# Redesigning a minibinder against a four-helix bundle protein

The binder covers a mostly helical surface on a four-helix bundle protein from the Patescibacteria group, where leucines, valines and tyrosines lie among charged side chains and neighbouring loops. The binder has 63 residues and meets this surface with an N-terminal loop, two helices and the loop connecting them. Every structure, gain, loss and tie described here is a computed estimate, not a measurement.

Target sequence: MGGYQNLLVYQLAITIFDLTVIFCNQNIDKKSRTHDQMVQAGRSGKQNIAEGSLEKSLKSYIKLIGVSRGSFGELLEDYKDYLRQNNLSLWSKEDPKVNHIRSIRESSNLPNWANSPNSPYAQYLDKPENFANLLVVLLYKENYLLDQLNRSLEDKFVKEGGYTENLFKKRLEQRRI

Starting binder: QDDDDDYFYDPKLDKKIKKFRKKFAKLPDDDLLFLILKIDEYLFYLLFNFFPKKHKRRLRRRK

Computed backbone of the complex, before any changes:
Amino acid sequence: MGGYQNLLVYQLAITIFDLTVIFCNQNIDKKSRTHDQMVQAGRSGKQNIAEGSLEKSLKSYIKLIGVSRGSFGELLEDYKDYLRQNNLSLWSKEDPKVNHIRSIRESSNLPNWANSPNSPYAQYLDKPENFANLLVVLLYKENYLLDQLNRSLEDKFVKEGGYTENLFKKRLEQRRI
Amino acid sequence: QDDDDDYFYDPKLDKKIKKFRKKFAKLPDDDLLFLILKIDEYLFYLLFNFFPKKHKRRLRRRK
């Protein structure tokens, strides 16, 4: 069942998870609940994309992508909390380093690509501030892509007459204007 | 709804993605994985061509 390994959102999820494991091992006390919670959030985010891709219905896939999105949403907040609690700066979206990270194309199924010496991310892994901000940018990217993926699938599901909380949400959004 | 701190939100990008979504919603049913792969690839294509524009000439080298 190798098709989902070609999903770019899944490849990015692997990068986020692998880097989160490294980040936590370097910068978070292994006995802290935060360590376990961050690693588990990264794992859950990745695993739900894989499990969703094995589903036979569009509705089930949308649900599991939503769970992945929630896990990565929590993880994003964990990195922001780390920066704030350690008196480190959260980079603005206009920062040249954020611009650089946004320009990087996820490219490889190679093991440990993101942590390799040739990785475009390698320059950010040495200092905790840089490392956490790298993950913030990657998580914003993943969350945006998961949201747009689900919106694309939800539009198809609503057109086919599905009845869900997503249909109710879309009706509320239409009434805002 | 937009998040003020969302690093990837842009109104021009959002407009392009909305056009894609409308076309995608009208496609006939197909194998679920193939539909997901089409969306995934095209969303990354749109982001790559949008951020930053100077780097759009580089394509993935998987083929």

Changes always refer to binder positions, and each candidate is made from the running best, initially the starting binder.

1. The changes are I to M at position 17, L to E at 37, I to L at 39 and F to D at 48. On the target, I17 touches Y144 and Q148, L37 touches N6 and L7, I39 touches L149, S152 and L153, and F48 touches R105. Predicted binding is essentially unchanged, and the starting binder stays. D48 gains a salt bridge to target K141 while E37 loses most contact, so the effects may cancel.

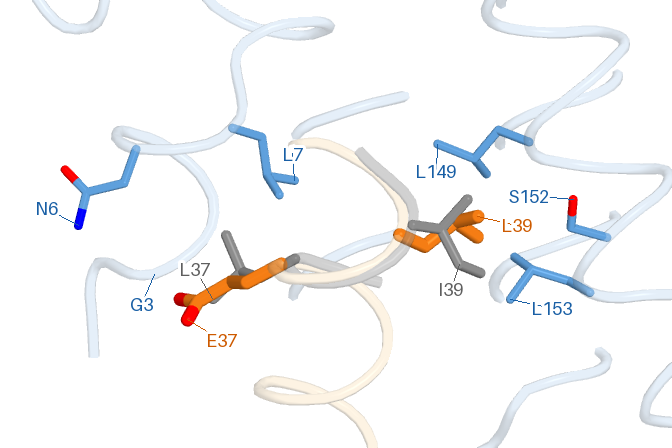
I to L at position 39 and L to E at 37, old side chains gray and new orange, with target N6, L7, L149 and L153 in blue. Only one of the repeated predictions is pictured each time, with dashes for its possible hydrogen bonds; the description keeps to bonds found in a majority of the models.

2. I to M at position 17 comes with L to V at 47, where the second-helix leucine contacts target K141, Y144 and L145. Predicted affinity rises, and both changes enter the running best. M17 keeps the isoleucine's partners, V47 retains target Y144, and binder F44 now reaches target K141. The smaller valine may let its neighbour settle, though neither change is isolated.

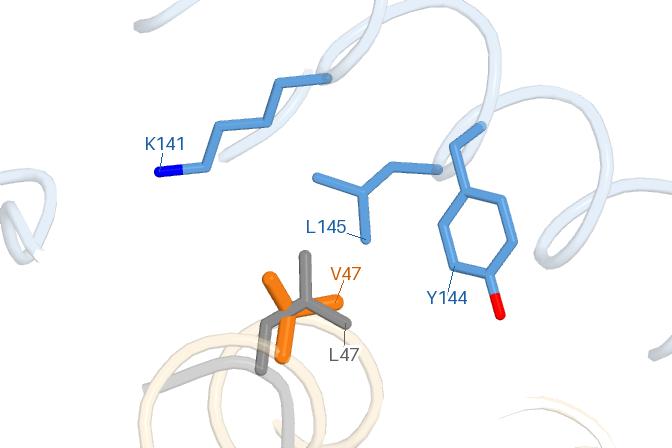
L to V at position 47, beside target K141, Y144 and L145.

3. This candidate combines Y to D at position 7, F to Y at 8, L to M at 37 and D to N at 40. Loop residues Y7 and F8 cover target V137 and Y140, while L37 and D40 meet target L7. Predicted affinity falls sharply. D7 loses target V98, V136 and V137, and Y8 also loses V137. A carboxylate probably suits this nonpolar patch poorly.

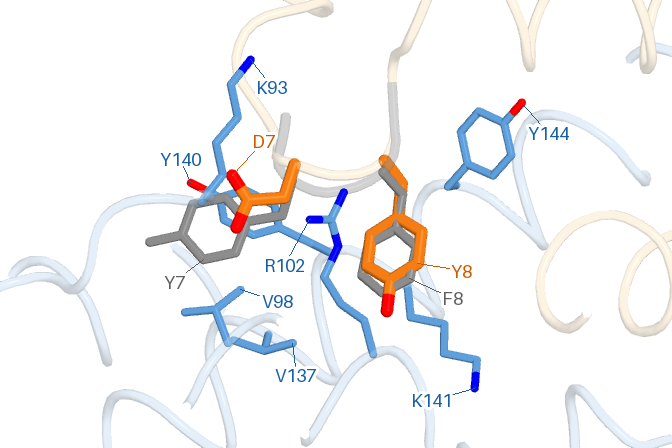
Y to D at position 7 and F to Y at 8, with target V98, R102, V137 and Y140.

4. A to L at position 25 accompanies D to N at 40. A25 touches target D155 and K159, and D40 hydrogen-bonds to the backbone of target L8 and V9. The candidate ranks far worse. L25 shifts toward target K156, and N40 keeps the backbone bonds. Leucine may crowd the first helix, or a neutral amide may hold that backbone less well than aspartate.

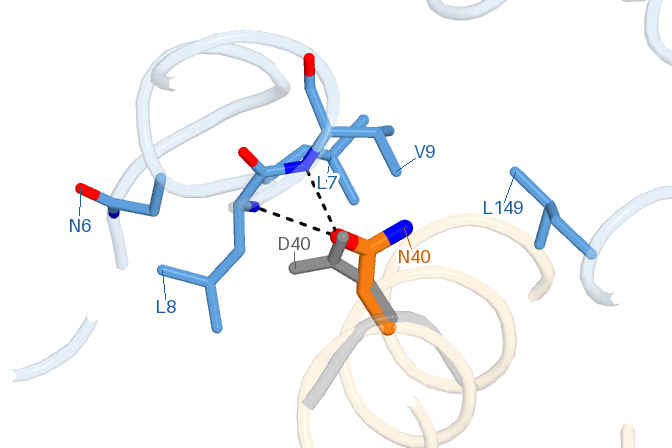
D to N at position 40, near target L7, L8 and V9.

5. The changes are Y to E at position 7, F to M at 20, I to V at 39 and L to E at 43. Y7 lies against the target's valine patch, F20 grazes target S152, and I39 and L43 share target L149. By the model, this candidate is far less likely to bind. It has no reliable placement, but putting charges against nonpolar surfaces is a plausible cost.

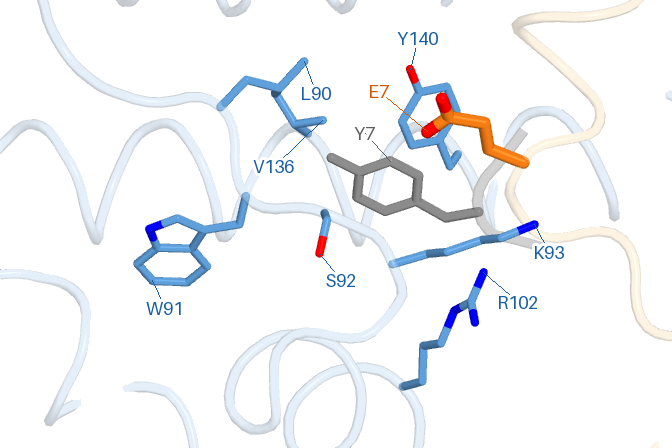
Y to E at position 7, with target W91, K93, R102 and Y140.

6. D to E at position 5 joins A to M at 25. D5 only brushes target Y140, and A25 sits by target D155 and K159. Predicted binding is reduced. E5 gains a salt bridge to target K80 and M25 reaches target K156, but binder L35 and I36 lose target K156 and L153, respectively. Bulk at 25 may disturb nearby packing.

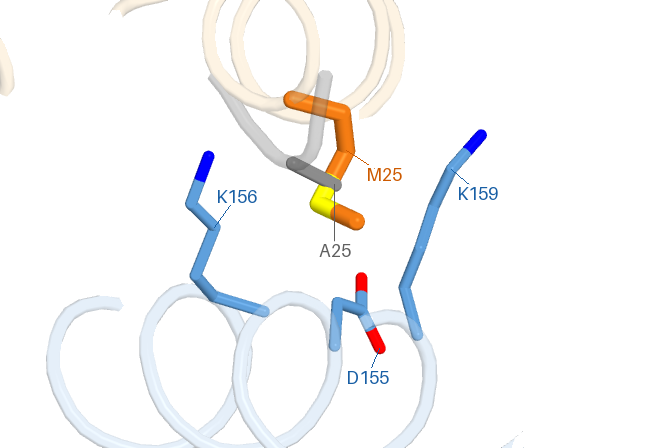
A to M at position 25, beside target D155, K156 and K159.

7. This candidate carries F to L at position 8, F to A at 24, L to Q at 32 and D to L at 40. The original residues contact, respectively, the target's V137 region, K156, S57 and L58, and the L8–V9 backbone. Predicted affinity falls steeply, and the bound arrangement is uncertain. Leucine's side chain cannot replace D40's hydrogen bonds, one of several possible causes.

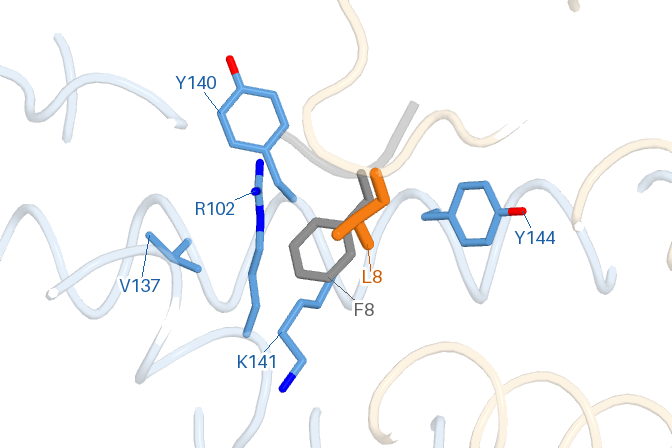
F to L at position 8, with target R102, V137, Y140 and Y144.

8. The changes are D to Y at position 14, R to M at 21, D to S at 29 and L to M at 43. D14 skims target Y144, R21 and D29 form salt bridges with target D155 and K156, respectively, and L43 touches target Q148 and L149. The candidate ranks far worse and cannot be placed with confidence. Removing the charge pairs may contribute.

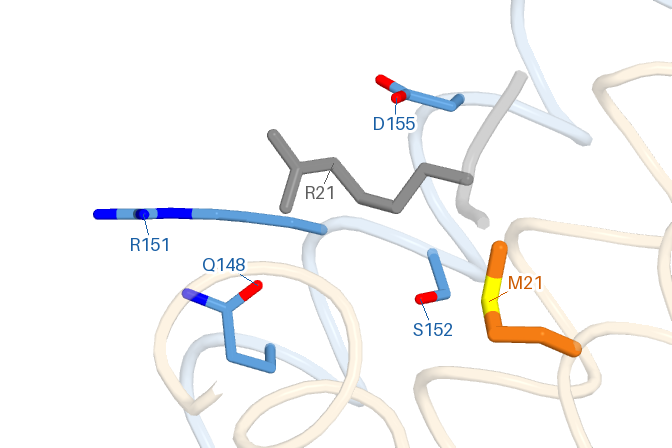
R to M at position 21, laid onto the earlier design's pose, with target Q148, R151 and D155.

9. A to V at position 25 comes with D to K at 29, D to V at 40 and P to K at 52. The old residues meet target K159, K156, the L8–V9 backbone and S103, in that order. The set is predicted to weaken binding greatly, and no dependable complex emerges. K29 may repel target K156, and V40 lacks a hydrogen-bonding side chain.

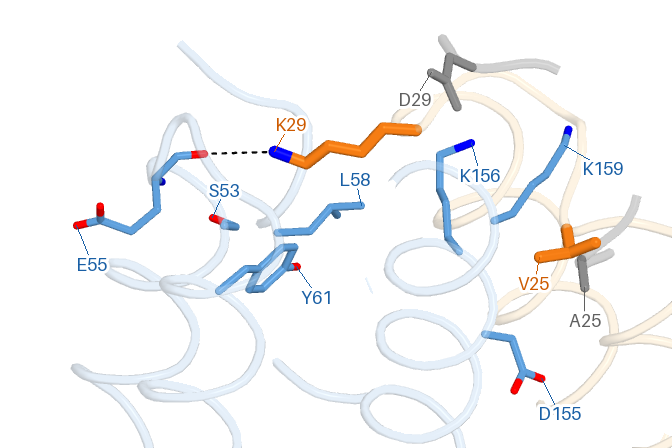
A to V at position 25 and D to K at 29, with target E55, D155, K156 and K159.

10. V to N at position 47 and F to L at 48 replace residues touching target Y144 and R105, respectively. Predicted binding is much reduced. N47 makes only glancing contact, and L48 moves to target S103. A polar amide probably fits poorly beside target Y144 and L145.

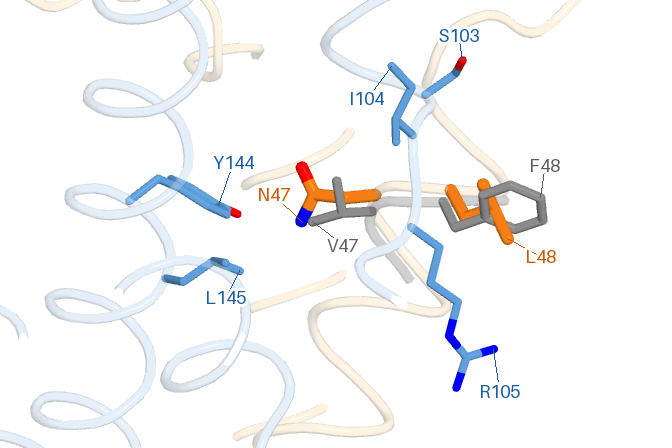
V to N at position 47 and F to L at 48, with target S103, R105, Y144 and L145.

11. Y to L at position 7 is paired with L to V at 37. Y7 covers the valine patch and hydrogen-bonds to the backbone of target W91, while L37 touches target N6 and L7. Predicted affinity holds about level, so the running best stays. Binder L7 loses that bond but keeps target V98, V137 and Y140, suggesting that nonpolar coverage matters more than the hydroxyl.

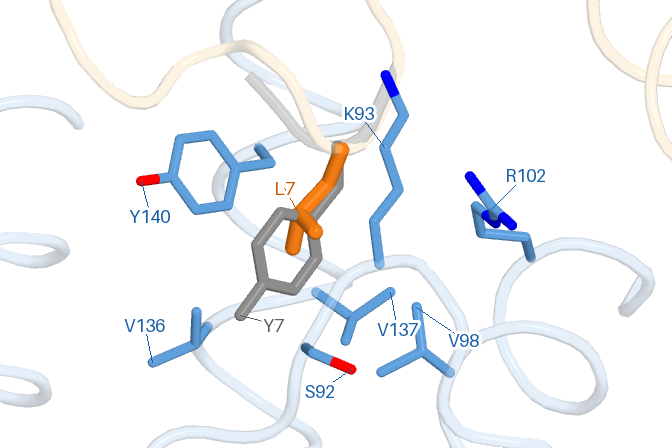
Y to L at position 7, among target K93, V98, V137 and Y140.

12. The changes are F to Y at position 8 and F to L at 51. Both phenylalanines touch target R102, and F8 also reaches target V137. The candidate ranks far worse. Y8 loses V137, and L51 trades R102 for target S103. The added hydroxyl may keep the ring from seating, although position 51 could share the blame.

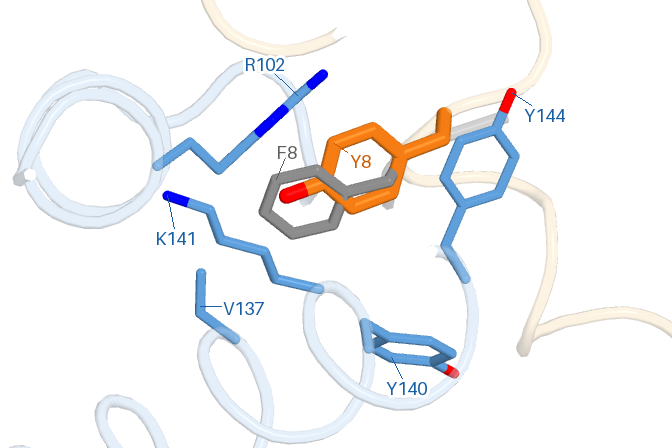
F to Y at position 8, with target R102, V137, K141 and Y144.

13. This candidate combines F to L at position 8, R to L at 21, A to S at 25 and L to W at 32. F8 contacts target V137, R21 bonds to target Q148 and D155, A25 meets target K159, and L32 touches target S57 and L58. Predicted affinity falls sharply. Binder L8 no longer reaches V137 and L21 retains only target S152, losses that likely outweigh W32's new contact with target Y61.

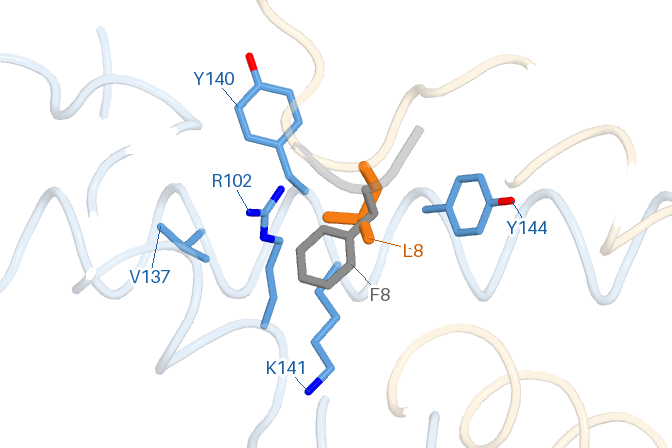
F to L at position 8, beside target V137, Y140, K141 and Y144.

14. The changes are R to Q at position 21, L to R at 27, I to V at 36 and P to T at 52. R21 pairs with target D155, L27's backbone bonds to target K156, I36 contacts target L7, Y61 and L153, and P52 touches target S103. The model finds binding far less likely. Q21 still makes hydrogen bonds, but the salt bridge and R27's backbone bond are gone, and V36 and T52 lack steady contact. These losses probably add up.

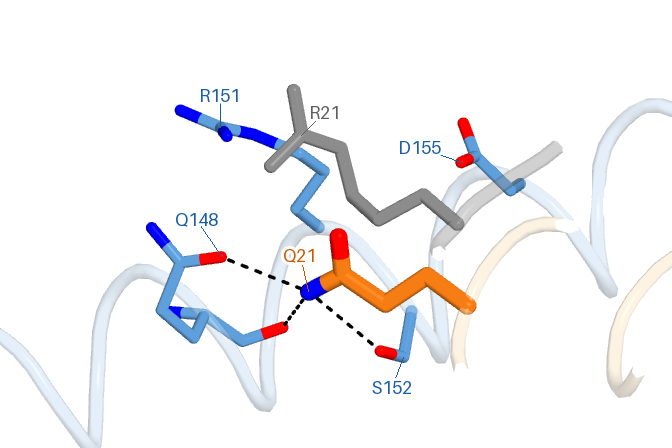
R to Q at position 21, with target Q148, S152 and D155.

15. D to N at position 6 comes with F to D at 48, P to K at 52 and H to Y at 55. D6's backbone bonds to target K93, F48 and P52 touch target R105 and S103, respectively, and H55 grazes target N99. Predicted binding is improved, and all four changes enter the running best. Binder N6 bonds to the backbone of target Y140, D48 pairs with target K141, and Y55 lies against target N99, H100 and S103, while K52 makes little contact. The added contacts plausibly help, but no single change can take the credit.

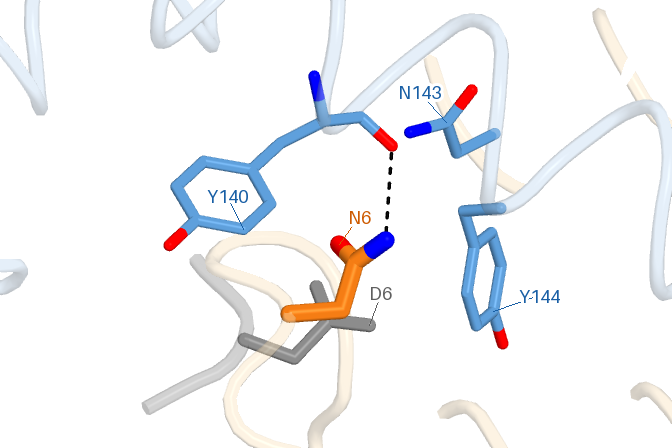
D to N at position 6, near target Y140, N143 and Y144.

16. The changes are F to N at position 44, D to G at 48, F to L at 51 and K to R at 52. F44 touches target L8, K141 and L145, D48 pairs with K141, F51 meets target R102, and K52 brushes target S103. Predicted affinity falls steeply. N44 keeps only target L8, G48 loses the salt bridge, and R52 approaches target R105. Lost packing and poorer charge matching are likely causes.

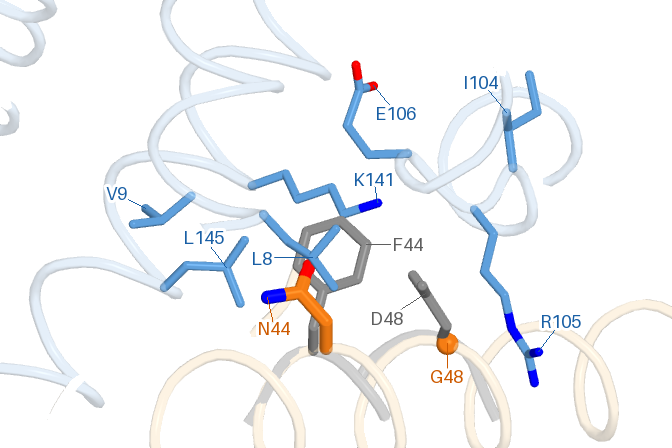
F to N at position 44 and D to G at 48, with target L8, R105, K141 and L145.

The best design overall is candidate 15, which ranks better than the start and has a confidently modelled interface. It carries M17 and V47 from candidate 2, plus N6, D48, K52 and Y55.

Final binder: QDDDDNYFYDPKLDKKMKKFRKKFAKLPDDDLLFLILKIDEYLFYLVDNFFKKKYKRRLRRRK

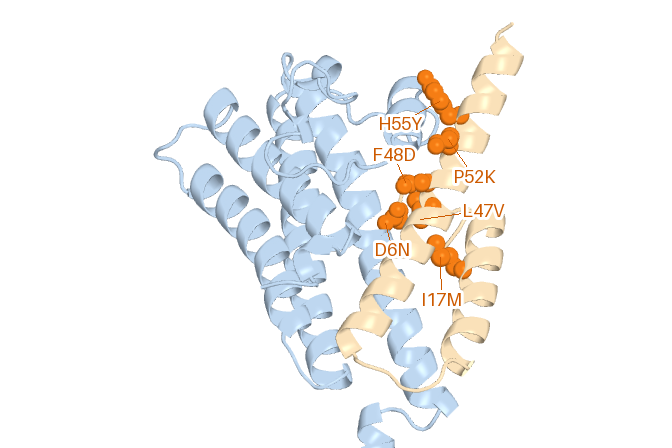
The whole final complex, target pale blue and binder pale orange, with side chains that differ from the start as orange spheres.

The predictions favor a binder loop that covers the target's V137 and Y140 patch, with tyrosine or leucine at position 7 and phenylalanine at 8. Along the second helix, they favor nonpolar side chains at 36, 39, 43, 44 and 47 against the target's leucines and tyrosines, while position 37 is more tolerant. Around this core, they favor binder D40 at the target's L8–V9 backbone, and binder R21, D29 and D48 opposite target D155, K156 and K141. Binder N6 and Y55 may usefully extend the edges.

Because changes always come in groups, the cautions are inferences too. The predictions argue against acidic residues at 7, polar residues at 44 or 47, anything larger than alanine at 25, and replacing F8, R21 or D40.